A nanobody against an EthD domain-containing protein

The starting design is a 115-residue nanobody (VHH), modelled against a helix-and-strand surface of an EthD domain-containing protein from Pseudomonadota. All structures and outcomes here come from computational prediction, not measurement, and real binding may differ.

Target sequence: MHKLVALYHEPADRDHFRTHLLEVHLPIVRRFPRLRAMRVAFDLVDASGASSYFAMVECGFDDQADLQEALASPAGIEASQDVPNYAGAGVTILTFDSYDALQGDMA

Starting nanobody: QVQLQESGGGLVQPGGSLRLSCAASGSISSFQAMGWYRQPPGKQREWVATIWLPGVTNYADSVKGRFAISRDNAKNTVYLQMNDLKPEDTAVYYCNALGAKGQSWGQGTQVTVSS

Predicted structure:
């Protein structure tokens, strides 16, 4: 599975960020072609009890080509234009191949 | 914050070409999206093109086939190649970038397409 993970830095207004992400941004992402999975987490913490990141969104696709096609789609364009509306404090996006290590799926 | 500086604007005749550059004060390899917007005279700023992840580019319908966005991470620069320019392309063009430290905008460069 090929994944995109968005790590959102601490926003100036947590309530605005949470509301906009859930009510505006994620509905756009739900329209990505061939999206297989989407996970959301808030209130991230590290060992110190503080974190540089407030929230995470993870999207899963069958492969990198499907992710690239989703980003090029009309919904992908809408998503890219919407990110500045709530993530002005910053976002780090990672993409990678993943495998299920519990099943020993070592391709 | 990373500072963005546009250049390459000017006066050009219809059908002509210009290449805009957007130089960043730091590495652009950490930016998740970079793009171009424009503000025509008396109108709101409108989206033109975005380069998202290596190999993904998107364009507004009005410029598709005429404009090409690209990035050079080694030079920390994003380009907009503008071909077959029309009077309707007259605007101030702004560079935008979004990354780990947030969103940055350039100051803009004027493009005027006139006889």

Numbering runs sequentially along each chain rather than by an antibody scheme, and all mutations are in the nanobody. Its CDR2 residues W52, L53, V56 and N58 gather around L71 in a target helix, while framework W47 rests on target I77 and Q81. In CDR1, Q32 hydrogen-bonds to the backbone of target I93. In CDR3, L98 lies against target V83 and V91, and the backbones of G99 and A100 pair with that of target V91.

1. The first candidate changes A to L at position 33, L to F at 53 and T to I at 57. It is predicted to be the stronger binder and becomes the current lead. In CDR1, L33 reaches target S80 and P84, where alanine made no steady contact. F53 trades leucine's packing on target L71 for light contact with L71, I93 and T95, and position 57 stays off the interface. Leucine filling space against the helix is a plausible cause, though it is not tested alone.

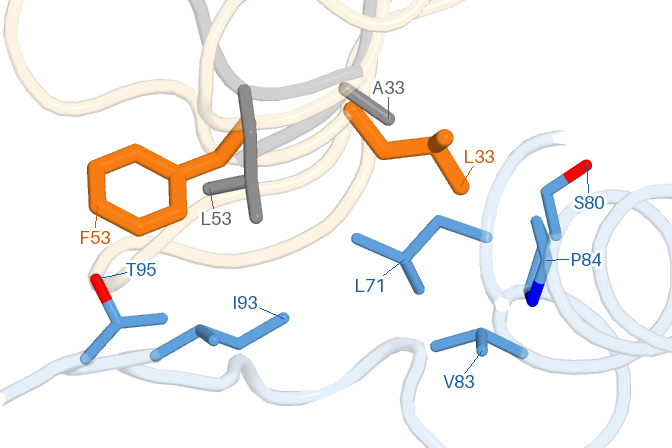
L to F at 53 and A to L at 33 near target L71, S80, P84 and I93, with old side chains gray, new ones orange and target residues blue. Dashes in these pictures mark polar contacts in a single prediction; a bond that most other predictions lack is treated as absent in the text.

2. Checked computationally, N to T at position 58 looks like an upgrade and is carried forward. Threonine keeps asparagine's contact with target I77 and adds A72, although nanobody Q103 stops packing on target G88. A compact, branched side chain probably suits this nonpolar patch.

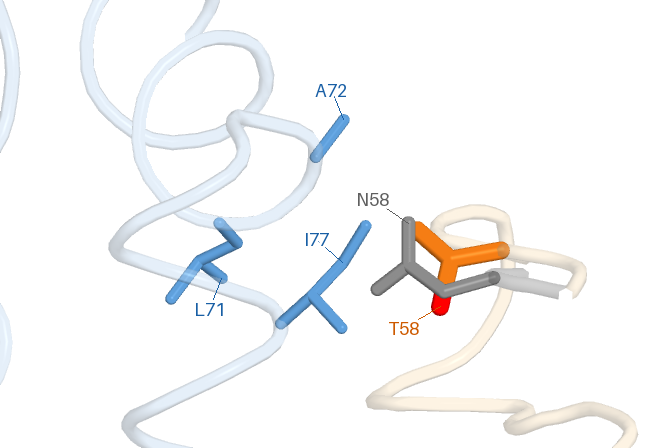
N to T at 58 beside target L71, A72 and I77.

3. For A to T at position 100, the predicted call is essentially no change in binding, so the current lead stands. Both residues hydrogen-bond to target V91 through the backbone. Threonine adds packing on target T92, apparently to little benefit.

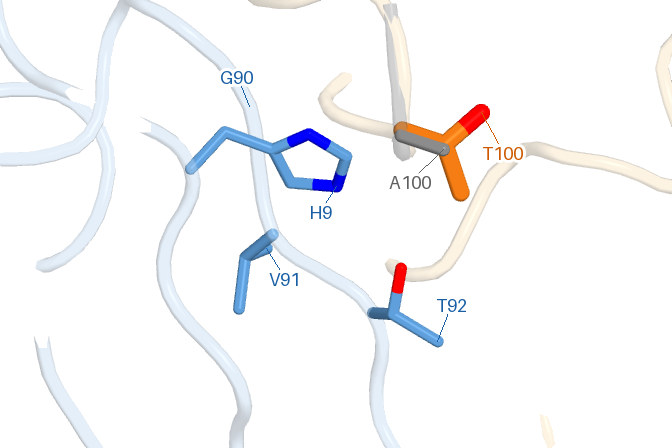
A to T at 100 beside target H9, V91 and T92.

4. Modelling suggests that with V to S at position 56 and L to F at 98, the nanobody loses much of its affinity. No reliable pose emerges. Serine may be too small and polar to replace valine against target Q68, L71 and A72, while phenylalanine may fit less well than leucine among target V83, P84 and V91.

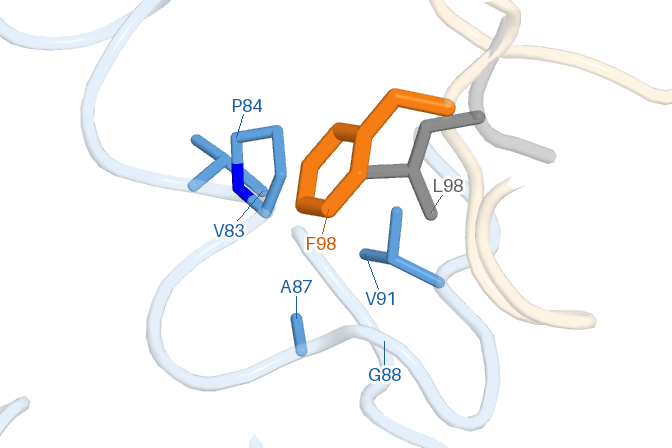
L to F at 98, overlaid on the earlier design's pose, near target V83, P84 and V91.

5. Built from the current lead with L to G at position 33, F to L at 53 and T to N at 58, this candidate is predicted to be much the weaker binder. Glycine gives up target S80 and V83, and L53 shifts from target I93 to L71. N58 bonds to the backbone of target L71 but loses A72, as does nanobody V56. The hydrogen bond seemingly cannot repay the lost packing.

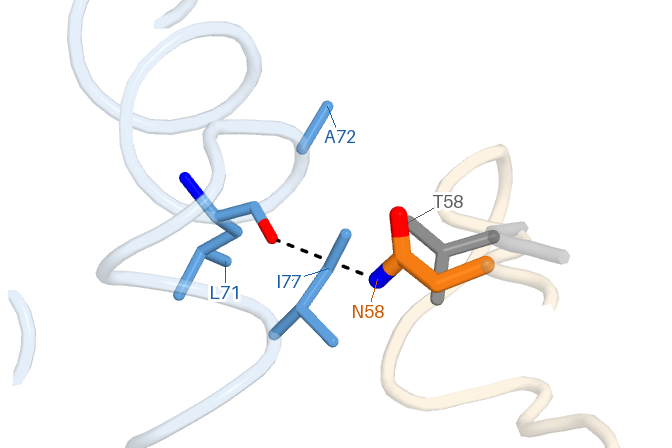
T to N at 58 beside target L71, A72 and I77.

6. In the model, L to G at position 33, T to V at 58 and G to D at 99 together look like a severe downgrade, with no dependable placement. Glycine removes the side chain that met target S80 and V83, and aspartate puts a charge where the backbone pairs with target V91. Valine resembles threonine in shape and seems the least likely cause.

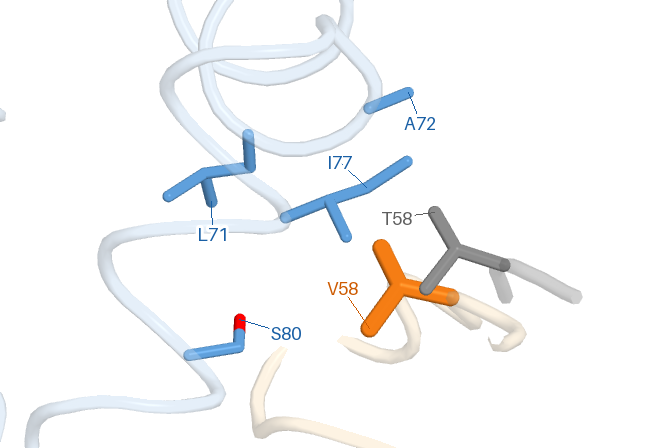
T to V at 58 near target A72 and I77.

7. With F to N at position 53 and G to M at 99, the prediction is reduced binding. N53 exchanges aromatic packing on target I93 for a hydrogen bond to its backbone. M99 keeps the backbone bond to target V91, and CDR3 gains contacts with target H9 and A89, but nanobody L98 leaves target P84. Lost nonpolar contact may again outweigh the additions.

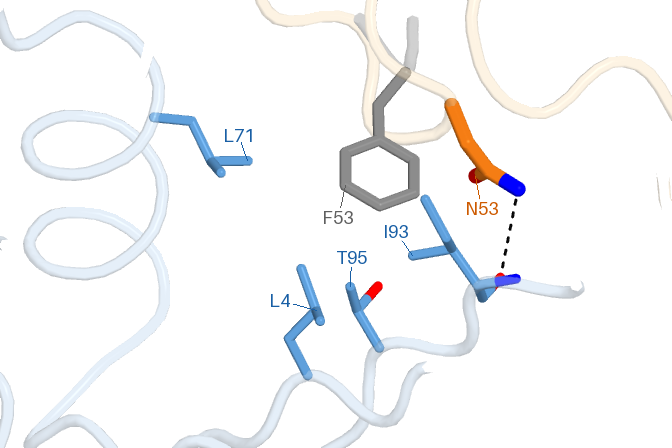
F to N at 53 among target L4, L71, I93 and T95.

8. Upon Q to M at position 32, L to S at 33 and W to S at 52, modelled affinity falls sharply and the pose becomes uncertain. Methionine cannot reproduce glutamine's side-chain hydrogen bond to target I93. The serines, perhaps more importantly, strip away bulk that covered target L71, S80 and V83.

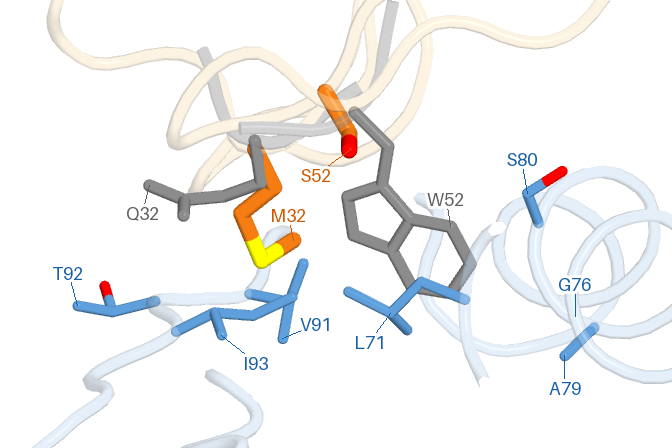
Q to M at 32 and W to S at 52, overlaid on the earlier design's pose, near target L71, S80 and I93.

9. The candidate with P to N at position 54 and Q to N at 103 is predicted to be by far the stronger binder, and becomes the current lead. N54 grazes target Q68 and L71, where proline had no steady contact. N103 retains the backbone bond to target G88 but drops the packing on P84. These contacts do not explain so large a gain; removing proline might let CDR2 settle better.

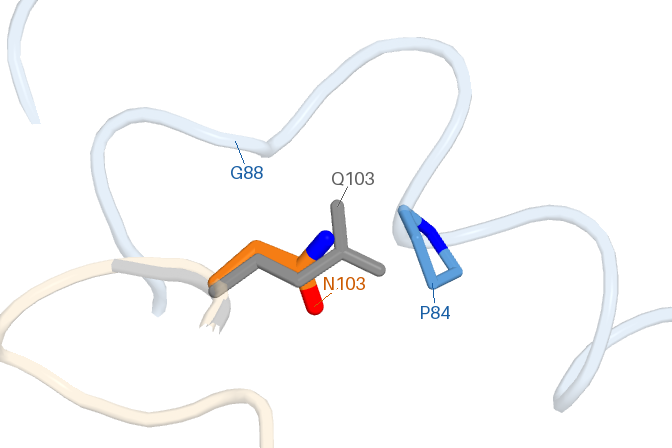
Q to N at 103 beside target P84 and G88.

10. Computationally, F to M at position 53, A to D at 100 and G to D at 102 amount to a large downgrade. D100 adds hydrogen bonds to target H9 and T92, and D102 a backbone bond to target A89. However, M53 loses phenylalanine's packing on target L4, I93 and T95, while nanobody L33 and L98 release target V83 and V91, respectively. Polar gains along CDR3 appear a poor exchange for this hydrophobic contact.

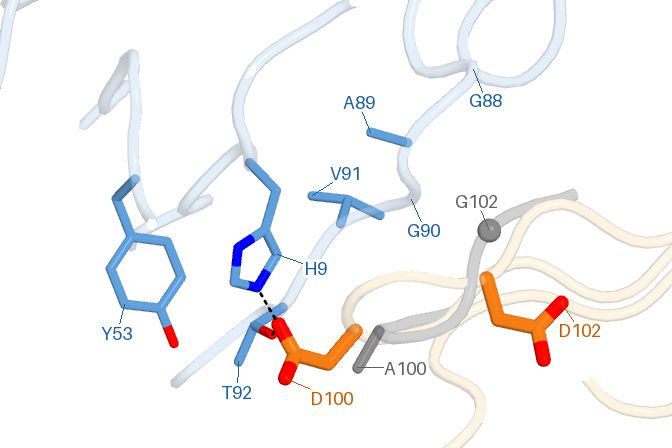
A to D at 100 and G to D at 102 near target H9, A89 and T92.

11. For T to Q at position 50 and T to F at 58, the predicted call is greatly reduced binding, without a trustworthy pose. T50 only brushed target S80, and T58 sat against target A72 and I77. Both replacements are larger and may crowd the helices.

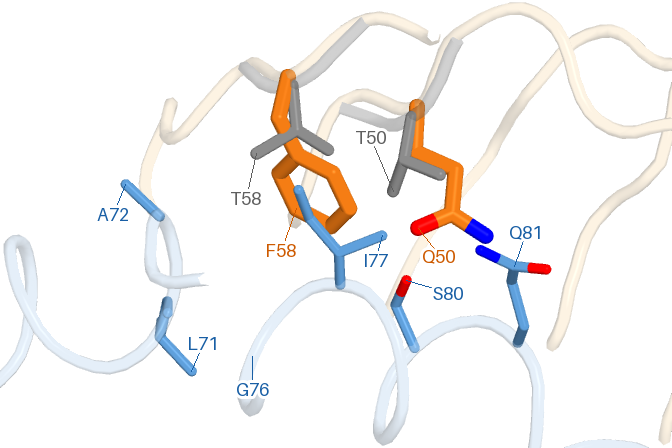
T to F at 58 and T to Q at 50, overlaid on the earlier design's pose, near target A72, I77 and S80.

12. Modelling indicates a heavy loss of affinity upon L to V at position 33, T to P at 50, V to R at 56 and L to V at 98. V33 keeps its target partners and P50 remains marginal. R56, however, loses target L71 and only skims Q68 and A72, while the shortened V98 no longer reaches target V91. Both losses thin the nonpolar interface, which may account for the result.

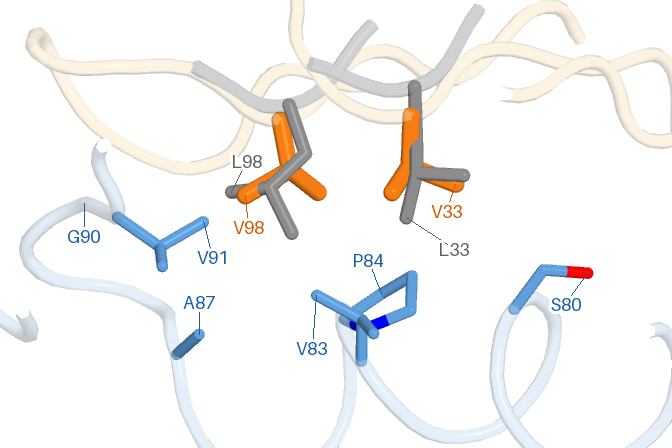
L to V at both 98 and 33 near target S80, V83, P84 and V91.

13. Combining W to F at position 52, L to T at 98, G to F at 99 and G to Q at 102 gives a far weaker predicted binder. F52 still meets target L71 and S80, F99 keeps its backbone pairing, and Q102 adds a backbone bond to target A89. T98 makes only glancing contact with target V83, G90 and V91, suggesting that it is too short and polar to stand in for leucine.

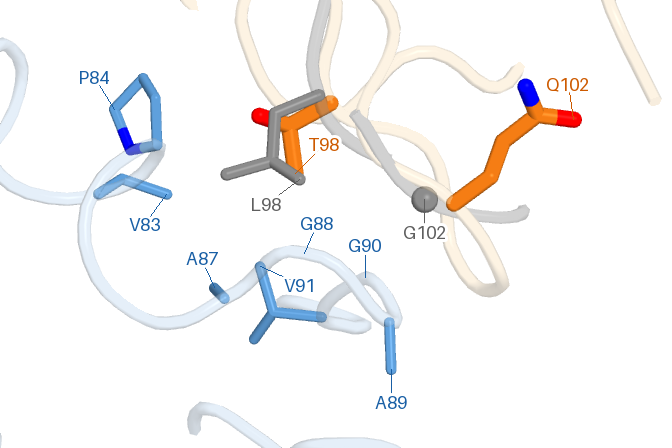
L to T at 98 and G to Q at 102 near target V83, A89 and V91.

14. Assessed in the model, T to H at position 58, L to F at 98, G to S at 99 and A to G at 100 look like a major downgrade. Yet the old contacts persist, H58 bonds to the backbone of target L71, F98 adds target A87, and G100 bonds to target H9. The contacts leave this outcome unexplained.

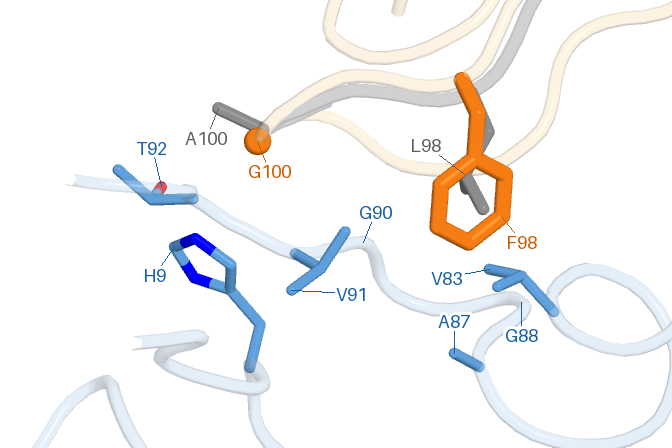
L to F at 98 and A to G at 100 near target H9, V83, A87 and V91.

15. With L to P at position 33, V to L at 56, L to F at 98 and N to K at 103, the prediction is much poorer binding and no settled pose. Three of these positions supplied packing, against target S80 and V83, L71, and V91 among others. Proline may also distort the end of CDR1, but the causes cannot be separated.

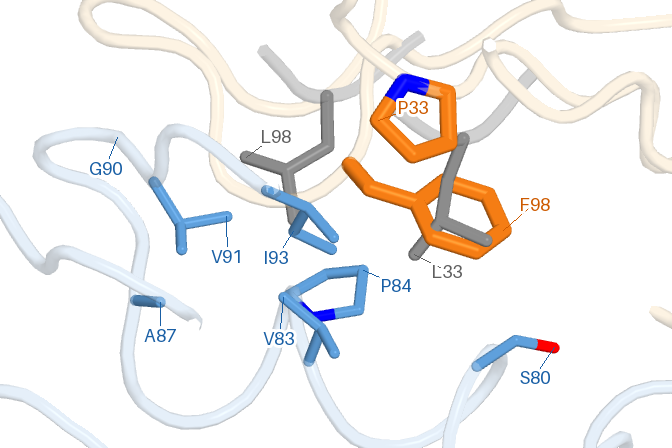
L to F at 98 and L to P at 33 near target S80, V83 and V91.

16. Upon F to M at position 53, L to W at 98 and G to D at 102, the nanobody is expected to lose affinity steeply, and it cannot be placed reliably. Methionine removes the ring that lay on target L4, I93 and T95, and tryptophan may overfill leucine's site by target V83 and V91.

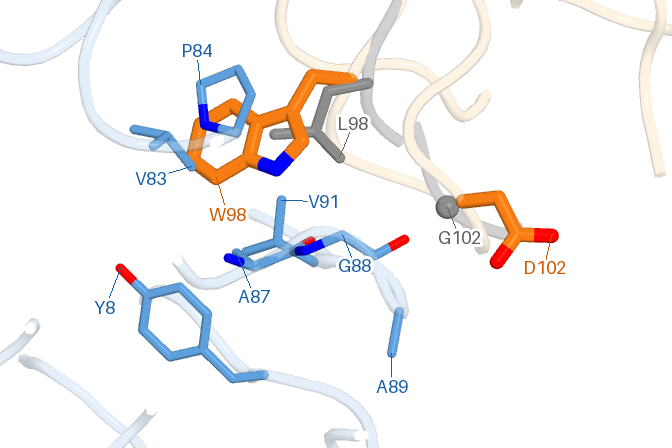
L to W at 98 and G to D at 102, overlaid on the earlier design's pose, near target V83, A89 and V91.

17. The candidate with Q to F at position 32, T to I at 58, N to H at 96 and A to P at 100 is predicted to be the stronger binder and takes the lead. F32 forgoes a hydrogen bond and packs on target V83, V91 and I93. I58 keeps target A72 and I77, and H96 firms up a faint contact with target P84. P100, lacking an amide hydrogen, loses its backbone bond to target V91. Elsewhere, nanobody W52 and N103 gain bonds to the backbones of target L71 and P84, respectively. Better nonpolar coverage is a reasonable explanation, though no single mutation can be credited.

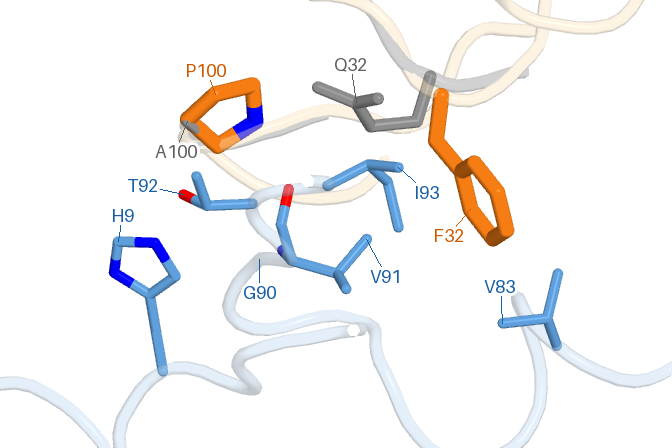
Q to F at 32 and A to P at 100 near target V83, V91 and I93.

This last candidate is the best overall, accumulating the mutations of candidates 1, 2, 9 and 17. It has a confidently modelled interface and is predicted to bind far better than the start.

Final nanobody: QVQLQESGGGLVQPGGSLRLSCAASGSISSFFLMGWYRQPPGKQREWVATIWFNGVIIYADSVKGRFAISRDNAKNTVYLQMNDLKPEDTAVYYCHALGPKGNSWGQGTQVTVSS

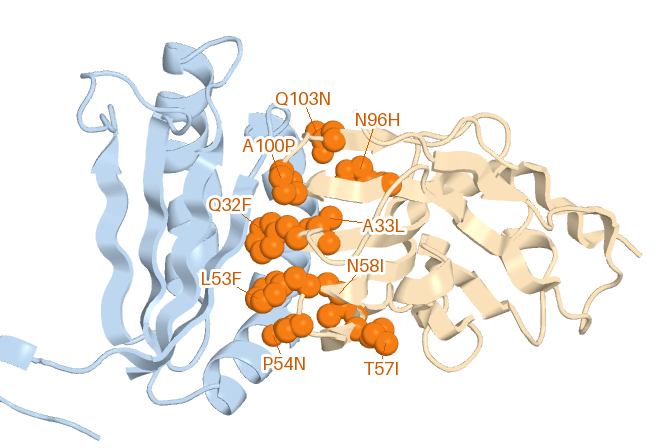
The final complex, with the target pale blue, the nanobody pale orange and side chains that differ from the start as orange spheres.

The predictions favor a binder that covers the target's nonpolar surface with well-sized side chains. Aromatic residues at nanobody positions 32 and 53 cover the strands around target V91 and I93, and leucines at 33 and 98 meet target S80, V83 and V91. Nanobody W47, W52 and V56 hold the helices around target L71 and I77, with a branched threonine or isoleucine at 58. Glycine at 99 and asparagine at 103 supply backbone bonds to target V91 and G88, and the latter is favored together with asparagine at 54.

The predictions discourage shrinking the main packing residues, making them polar, replacing nanobody L98 with either larger or smaller side chains, and trading packing for extra hydrogen bonds. Because these changes come in combinations, the overall pattern is firmer than the verdict on any one mutation.